Engineer: The target is a lasso peptide biosynthesis B2 protein from Brevundimonas, possibly just one domain, and the binder is a nanobody.

Target: MEDLLRLAAEELLHPTSAPDDRIPPPALPSARLPAPPPIRPTLRDVATFAVIWIDAVRRRPTLLELSHRYARRAGRRSDPEALAARVEVFRQLLPLAPWTGACLLQAELLLRFVNAAGLDADWVFGVRTFPFLAHCWLQNGDQCVSEAPETLTVYRPILVI

Starting binder: QVQLVESGGGSVQAGGSLRLSCAASGVTDDAFAMGWFRQAPGKQREFVAAIIILAGSTYYADSVKGRFTITRDNAKNTMYLQMDSLKPEDTAVYYCNAMTFDGYYGSKHYWGQGTQVTVSS

Structure prediction before any mutation:
Amino acid sequence: MEDLLRLAAEELLHPTSAPDDRIPPPALPSARLPAPPPIRPTLRDVATFAVIWIDAVRRRPTLLELSHRYARRAGRRSDPEALAARVEVFRQLLPLAPWTGACLLQAELLLRFVNAAGLDADWVFGVRTFPFLAHCWLQNGDQCVSEAPETLTVYRPILVI
Amino acid sequence: QVQLVESGGGSVQAGGSLRLSCAASGVTDDAFAMGWFRQAPGKQREFVAAIIILAGSTYYADSVKGRFTITRDNAKNTMYLQMDSLKPEDTAVYYCNAMTFDGYYGSKHYWGQGTQVTVSS
Repeated sequence: MEDLLRLAAEELLHPTSAPDDRIPPPALPSARLPAPPPIRPTLRDVATFAVIWIDAVRRRPTLLELSHRYARRAGRRSDPEALAARVEVFRQLLPLAPWTGACLLQAELLLRFVNAAGLDADWVFGVRTFPFLAHCWLQNGDQCVSEAPETLTVYRPILVI
Repeated sequence: QVQLVESGGGSVQAGGSLRLSCAASGVTDDAFAMGWFRQAPGKQREFVAAIIILAGSTYYADSVKGRFTITRDNAKNTMYLQMDSLKPEDTAVYYCNAMTFDGYYGSKHYWGQGTQVTVSS
């Protein structure tokens, strides 16, 4: 069985049109956030994470609902050091959750967690060619937020929300 | 959980037109992309056209650019493929595809059963 989806993904690399009102997706990020300082979650961080996790798991929002909830007028940039510290706290808390799903849920959890500290990131969706799949991640300009740049090299960004 | 039903296939003379429809039901609010593929006898299934639901962007195989148009009616959860200037080479079974993307299971593909298009010279 030849993977016909391989050929489909190659055709998707040459877009024909896009909606006028949406911000074009950013370039694929290639940089890392700075190394975080030694930091541990506070009790407030644990409570914040728990509330976010419970709400996200109970709601189970659709992709359309997420696009409306997180709609953006322009890309914002957060201070990389503050963002790195907040992401590090999230990474220490995430394994403590009973269940965290796939990349869509994890990106929402992280975005809400950094938003609670007054920070932001672009929520970007992309496709890869082999196999043809969608993926989403967070980035701050050229900096990867939710994962390492090496894991994203196979994707092409097609949507930011 | 997505169910796809194609319609609109048939026979037509070269140079003619057909319009394919794909009605989607089930958990369609998680649909990330929808598209059309085709398979001619003795050949591999090949990509024809796709639309990214939220972005609205469309993509076409080189062999159909300028002749085929993919559109979507958001209210009816129905995708269309307008096929103009048909050639005998377009003869194939046309399949609707949907790719969903949700927080529990990630990406999944769903396929319709196909509709036959025959273009006679």

What is the site like?

Analyst: It combines helices, strands and loops, with many nonpolar side chains. Nothing here has been made or measured; structures and binding outcomes are all predictions. Numbering is sequential along each chain, without an antibody scheme. Each design is compared with its parent, the best so far.

Engineer: The binder's Phe101, in CDR3, rests against target Cys103, Phe125, Ala134, His135 and Cys136. Would I regret ordering F101Y?

Analyst: Probably; predicted binding gets far worse. No reliable complex emerges. This largely nonpolar pocket may not accommodate the added hydroxyl.

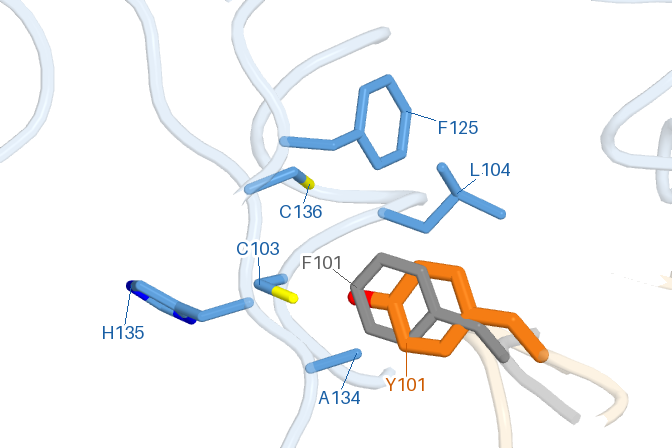
F101Y near target Phe125, Ala134 and His135, with the old side chain gray, the new one orange and target residues blue. Here and below, any dashes link polar atoms that lie close in one sampled model; the description keeps to bonds found in a majority of the models.

Engineer: Is F101P, in that same pocket, worse than the parent?

Analyst: Yes, far worse in the prediction, with no dependable placement. Proline probably fills too little space and constrains the loop.

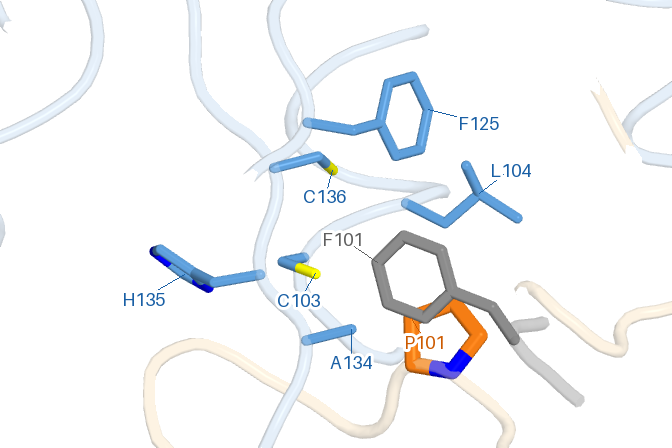
F101P beside target Cys103, Phe125 and Cys136.

Engineer: CDR3's Asp102 only grazes target Arg60, Ala102 and Leu104. Does D102Y retain, exceed or fall short of the parent's binding?

Analyst: It is predicted to fall short. Tyrosine finds no lasting partner, and binder Gly103 loses its backbone hydrogen bond to target Ala102, suggesting a disturbed loop.

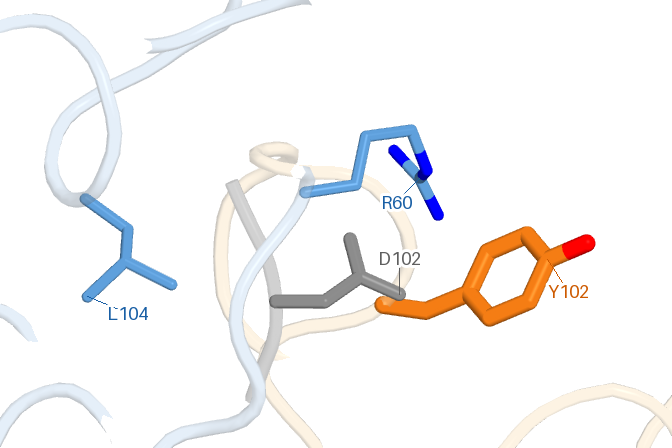
D102Y with target Arg60 and Leu104.

Engineer: CDR3's Tyr104 lies against target Arg60 and Trp99. If I drop Y104F, do I miss a better binder?

Analyst: Yes, keep it; predicted binding improves, making it the parent. The binder repositions, and phenylalanine adds target Val57 and Leu105. Shedding the hydroxyl probably suits those greasy neighbours.

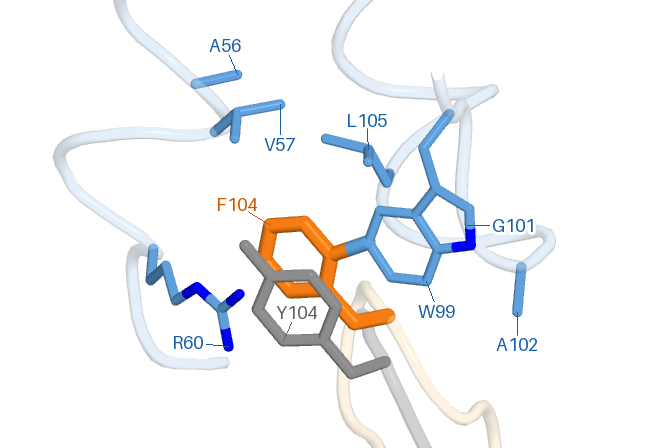
Y104F among target Val57, Arg60, Trp99 and Leu105.

Engineer: CDR2's Ala50 and Ser57 have no stable target contacts. Would I regret A50P with S57E?

Analyst: Not really; predicted binding is about unchanged, so the parent stays. Pro50 remains out of contact and Glu57 merely brushes target Ser17 and Pro19.

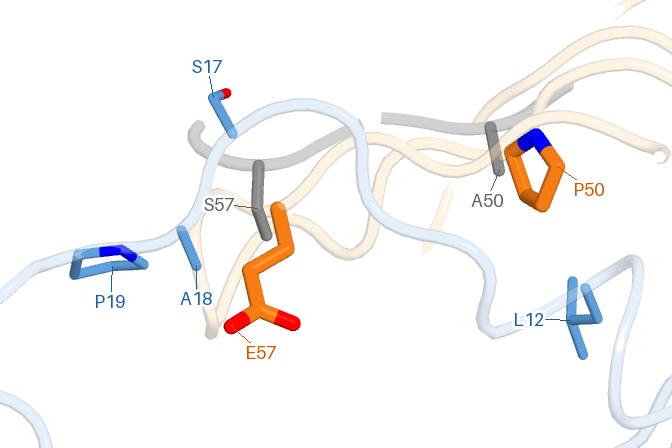
S57E and A50P near target Ser17 and Pro19, with the old binder overlaid on the new pose.

Engineer: In this parent, binder Phe101 also reaches target Leu104. Is F101S worse?

Analyst: Yes, predicted binding is far worse, and the docking is uncertain. Small, polar serine would presumably leave the pocket underfilled.

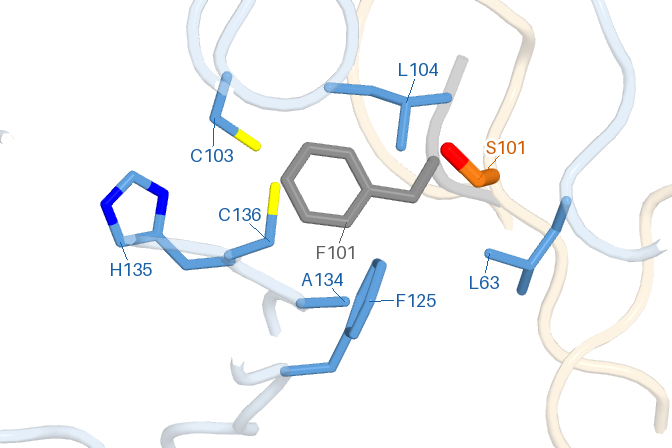
F101S with target Leu104, Phe125 and Ala134.

Engineer: Pair F101S with D102E, where the aspartate skims target Ala102 and Leu104. How does that compare with the parent?

Analyst: It falls far short computationally, again without a credible complex. Glutamate does not rescue the serine design.

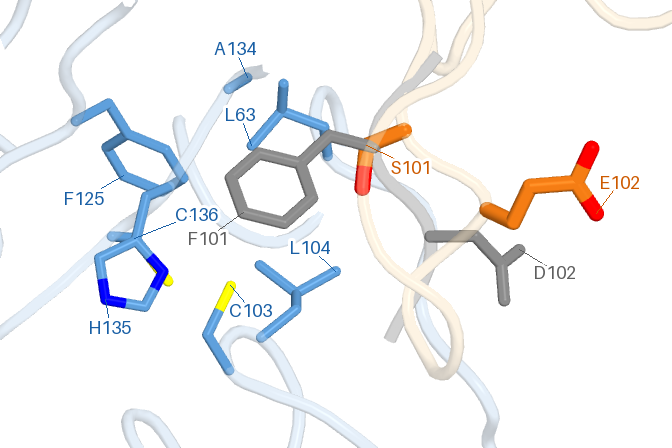
F101S and D102E near target Cys103, Leu104 and Phe125.

Engineer: CDR2's Leu54 touches target Leu63 and Leu159. Would skipping L54W cost me a better binder?

Analyst: No, drop it; predicted binding declines. Tryptophan adds target Phe125, Ile161 and a hydrogen bond to Ser67, but the binder moves and its Phe32 loses Phe125. The bulky ring may displace a useful contact.

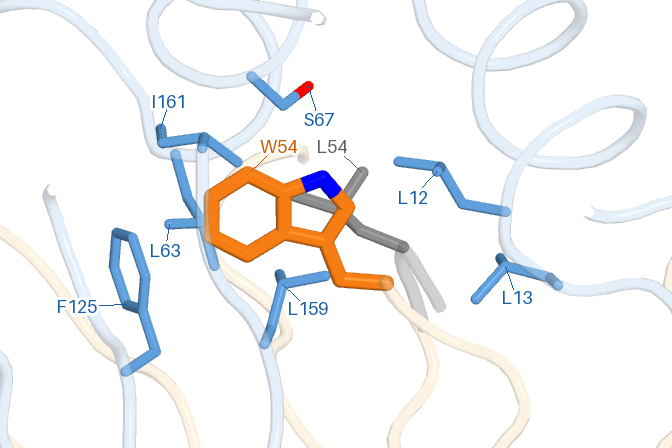
L54W among target Leu63, Ser67, Phe125 and Ile161.

Engineer: CDR1's Asp30 touches target Thr62 and hydrogen-bonds to Leu63's backbone. CDR3's Met99 covers target Phe132, Leu133 and Ala134, while Gly103 and Phe104 hold the contacts described. Would I regret combining D30S, M99I, G103A and F104L?

Analyst: Probably; predicted binding gets worse. Ser30 loses the hydrogen bond, Ile99 moves to target Leu4 and Leu5, and binder Leu104 keeps only Trp99. Ala103 preserves its backbone bond. Lost packing is a plausible cause, but no replacement is isolated.

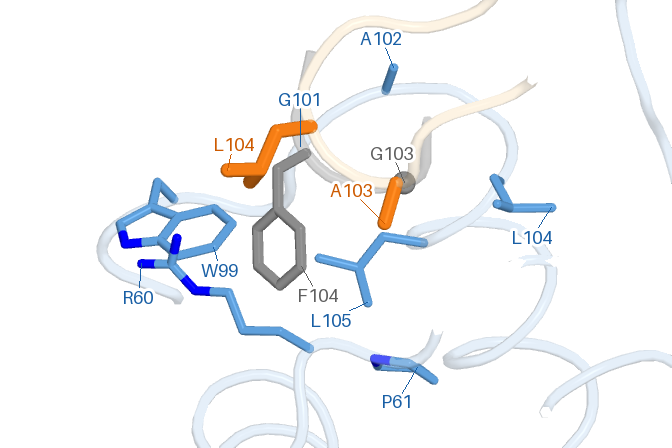
F104L and G103A near target Arg60, Trp99 and Ala102.

Engineer: CDR2's Ala55 lightly touches target Ala18, Arg22, Ile158 and Leu159. Is A55L worse when combined with M99L, F101Y and F104R at those CDR3 contacts?

Analyst: Yes, far worse by prediction, with no trustworthy arrangement. F101Y could suffice, given its earlier result, so the others are hard to judge.

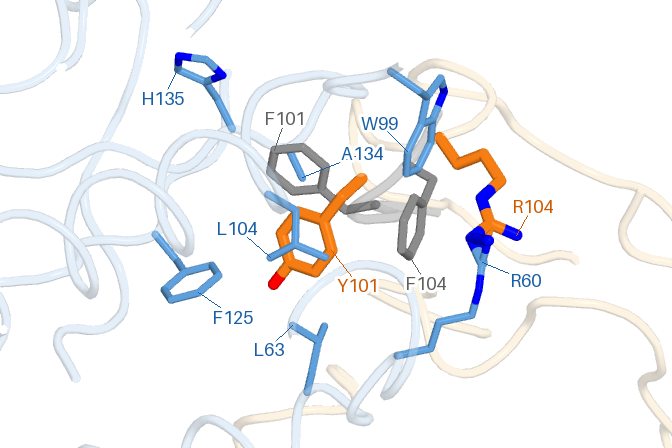
F101Y and F104R near target Arg60, Trp99 and Phe125.

Engineer: Binder Ser57 has no steady partner. Does S57A match, beat or trail the parent?

Analyst: It is predicted to trail. Alanine grazes target Pro19, and the repositioned binder gains contacts along target Pro15 to Ser17. These contacts don't explain the decline.

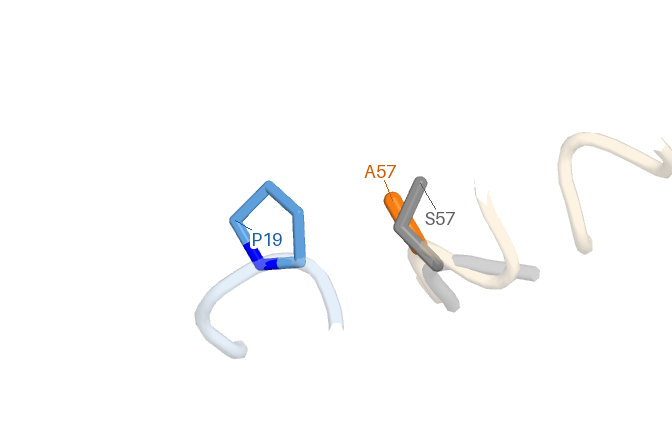
S57A near target Pro19, with the old binder overlaid on the new pose.

Engineer: CDR2's Tyr59 just brushes target Ile158. Would dropping Y59W mean missing an improvement?

Analyst: No, it is expected to bind about the same, and the parent stays. Tryptophan leans on target Arg156 and Ile158 without evident benefit.

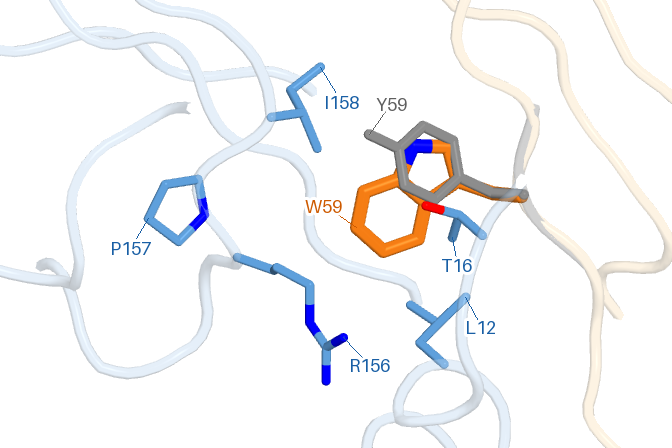
Y59W near target Arg156 and Ile158, with the old binder overlaid on the new pose.

Engineer: Binder Asp30 holds target Thr62 and Leu63, Ala55 makes glancing contacts, Phe101 fills its pocket, and Gly103 bonds to target Ala102. Would I regret D30S, A55S, F101M and G103Y together?

Analyst: No, predicted binding improves, and this becomes the parent. Both serines touch only lightly. Flexible, nonpolar Met101 keeps most pocket contacts. Tyr103 reaches target Ala56, Arg60, Pro61, Leu66 and Leu104, and hydrogen-bonds to Glu108 and Leu105's backbone. Binder Phe104 now bonds to Ala102. Tyrosine's new footing may drive the gain, though credit belongs to the set.

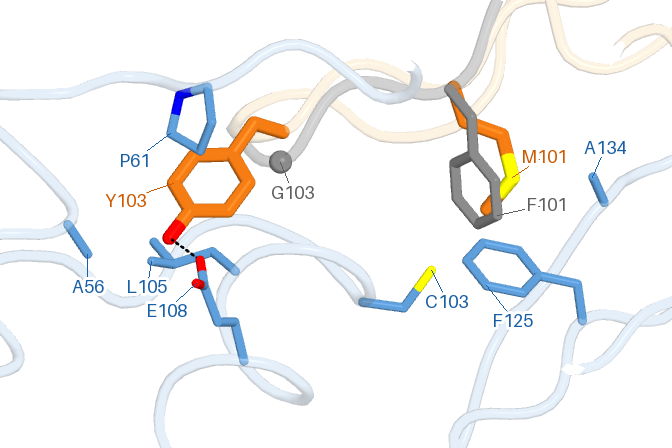
F101M and G103Y with target Pro61, Leu105, Glu108 and Phe125.

Engineer: Binder Tyr59 grazes target Ile158, and CDR3's Gly106 grazes Ala102. Is Y59F with G106R worse?

Analyst: Yes, predicted binding is worse. Phe59 meets target Leu12 and Pro15, while Arg106 adds little. Binder Asp29 loses its backbone bond and packing with target Leu64, and Met101 loses Leu104, which may outweigh the gains.

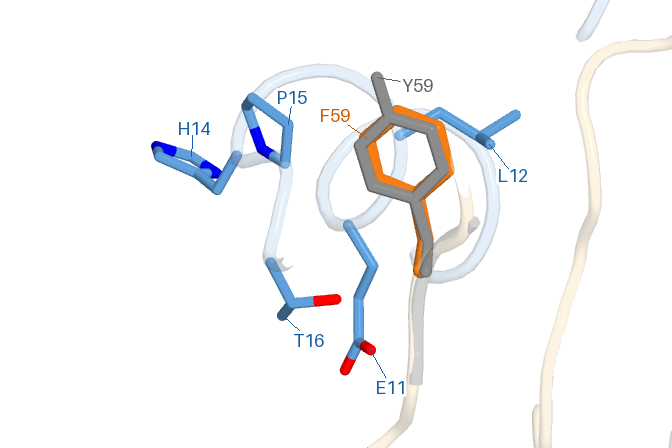
Y59F near target Leu12 and Pro15, with the old binder overlaid on the new pose.

Engineer: In CDR1, Ser30 skims target Thr62 and Leu63, and Phe32 nestles against Leu63, Phe125, Ala134 and Ile158. Where does S30D with F32P stand against the parent?

Analyst: It falls short in the prediction. Asp30 regains its hydrogen bond, but Pro32 touches only target Leu4 and Leu63. Leaving much of that hydrophobic patch uncovered is the likely cost.

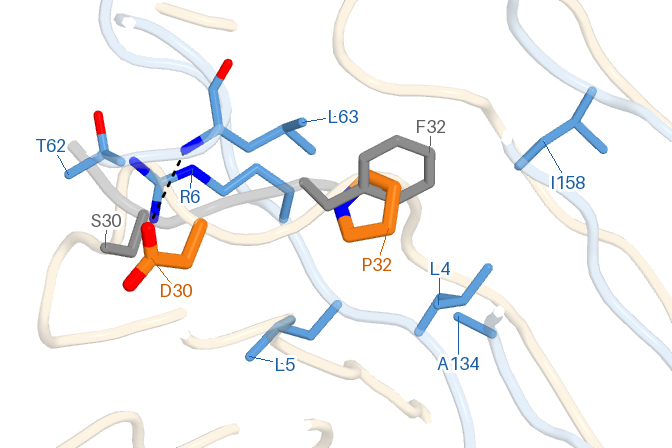
F32P and S30D near target Leu4, Thr62 and Leu63.

Engineer: I'm tempted to drop F32S, at that same patch. Would I miss a better binder?

Analyst: No; predicted binding falls sharply. Serine scarcely reaches target Leu63 and Ala134, and is probably too small and polar.

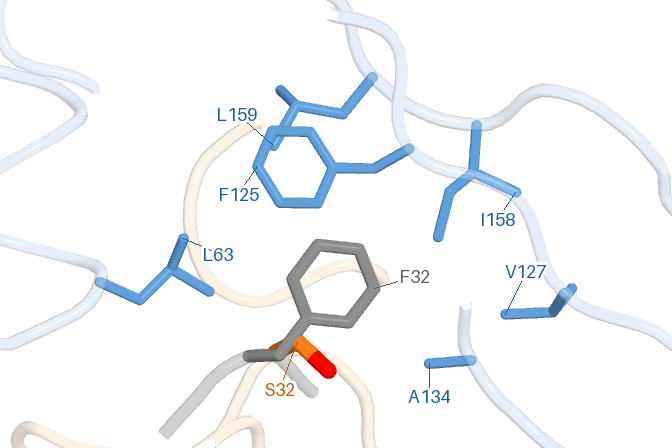
F32S with target Leu63, Phe125 and Ile158.

Engineer: CDR3's His109 touches target Phe132 and hydrogen-bonds to its backbone. Would I regret H109D together with F32L at the patch?

Analyst: No, predicted binding improves, so both carry forward. Leu32 keeps target Leu63, Phe125 and Ile158, suggesting that an aliphatic side chain suffices. Asp109 loses the hydrogen bond and hardly meets Phe132. The contacts don't explain the gain or assign it to either replacement.

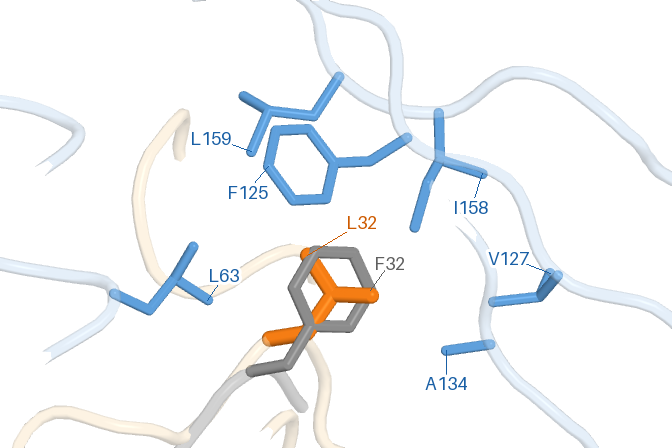
F32L among target Leu63, Phe125 and Ile158.

Engineer: Which design is best overall?

Analyst: That one, carrying D30S, F32L, A55S, F101M, G103Y, Y104F and H109D. It is predicted to bind far better than the start, with a confidently modelled interface.

Final binder: QVQLVESGGGSVQAGGSLRLSCAASGVTDSALAMGWFRQAPGKQREFVAAIIILSGSTYYADSVKGRFTITRDNAKNTMYLQMDSLKPEDTAVYYCNAMTMDYFYGSKDYWGQGTQVTVSS

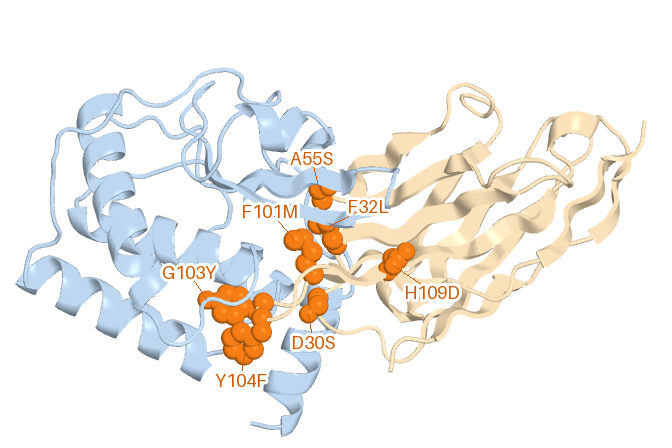
The final complex, with the target pale blue, the binder pale orange and side chains differing from the start as orange spheres.

Engineer: What does this target want from a binder?

Analyst: The predictions favor sizeable nonpolar side chains around target Phe125: leucine or phenylalanine at binder position 32, and methionine or phenylalanine at 101. They favor Phe104 against target Trp99 and Val57, and a design with Tyr103 reaching target Glu108. Binder Leu54 and Met99 supply further packing, while Asp29 bonds to the target backbone at Leu63 and Leu64.

They disfavor serine or proline at binder positions 32 and 101, tyrosine at 101 or 102, tryptophan at 54 and alanine at 57. Extra contacts alone do not assure better predicted binding, especially when existing ones are displaced.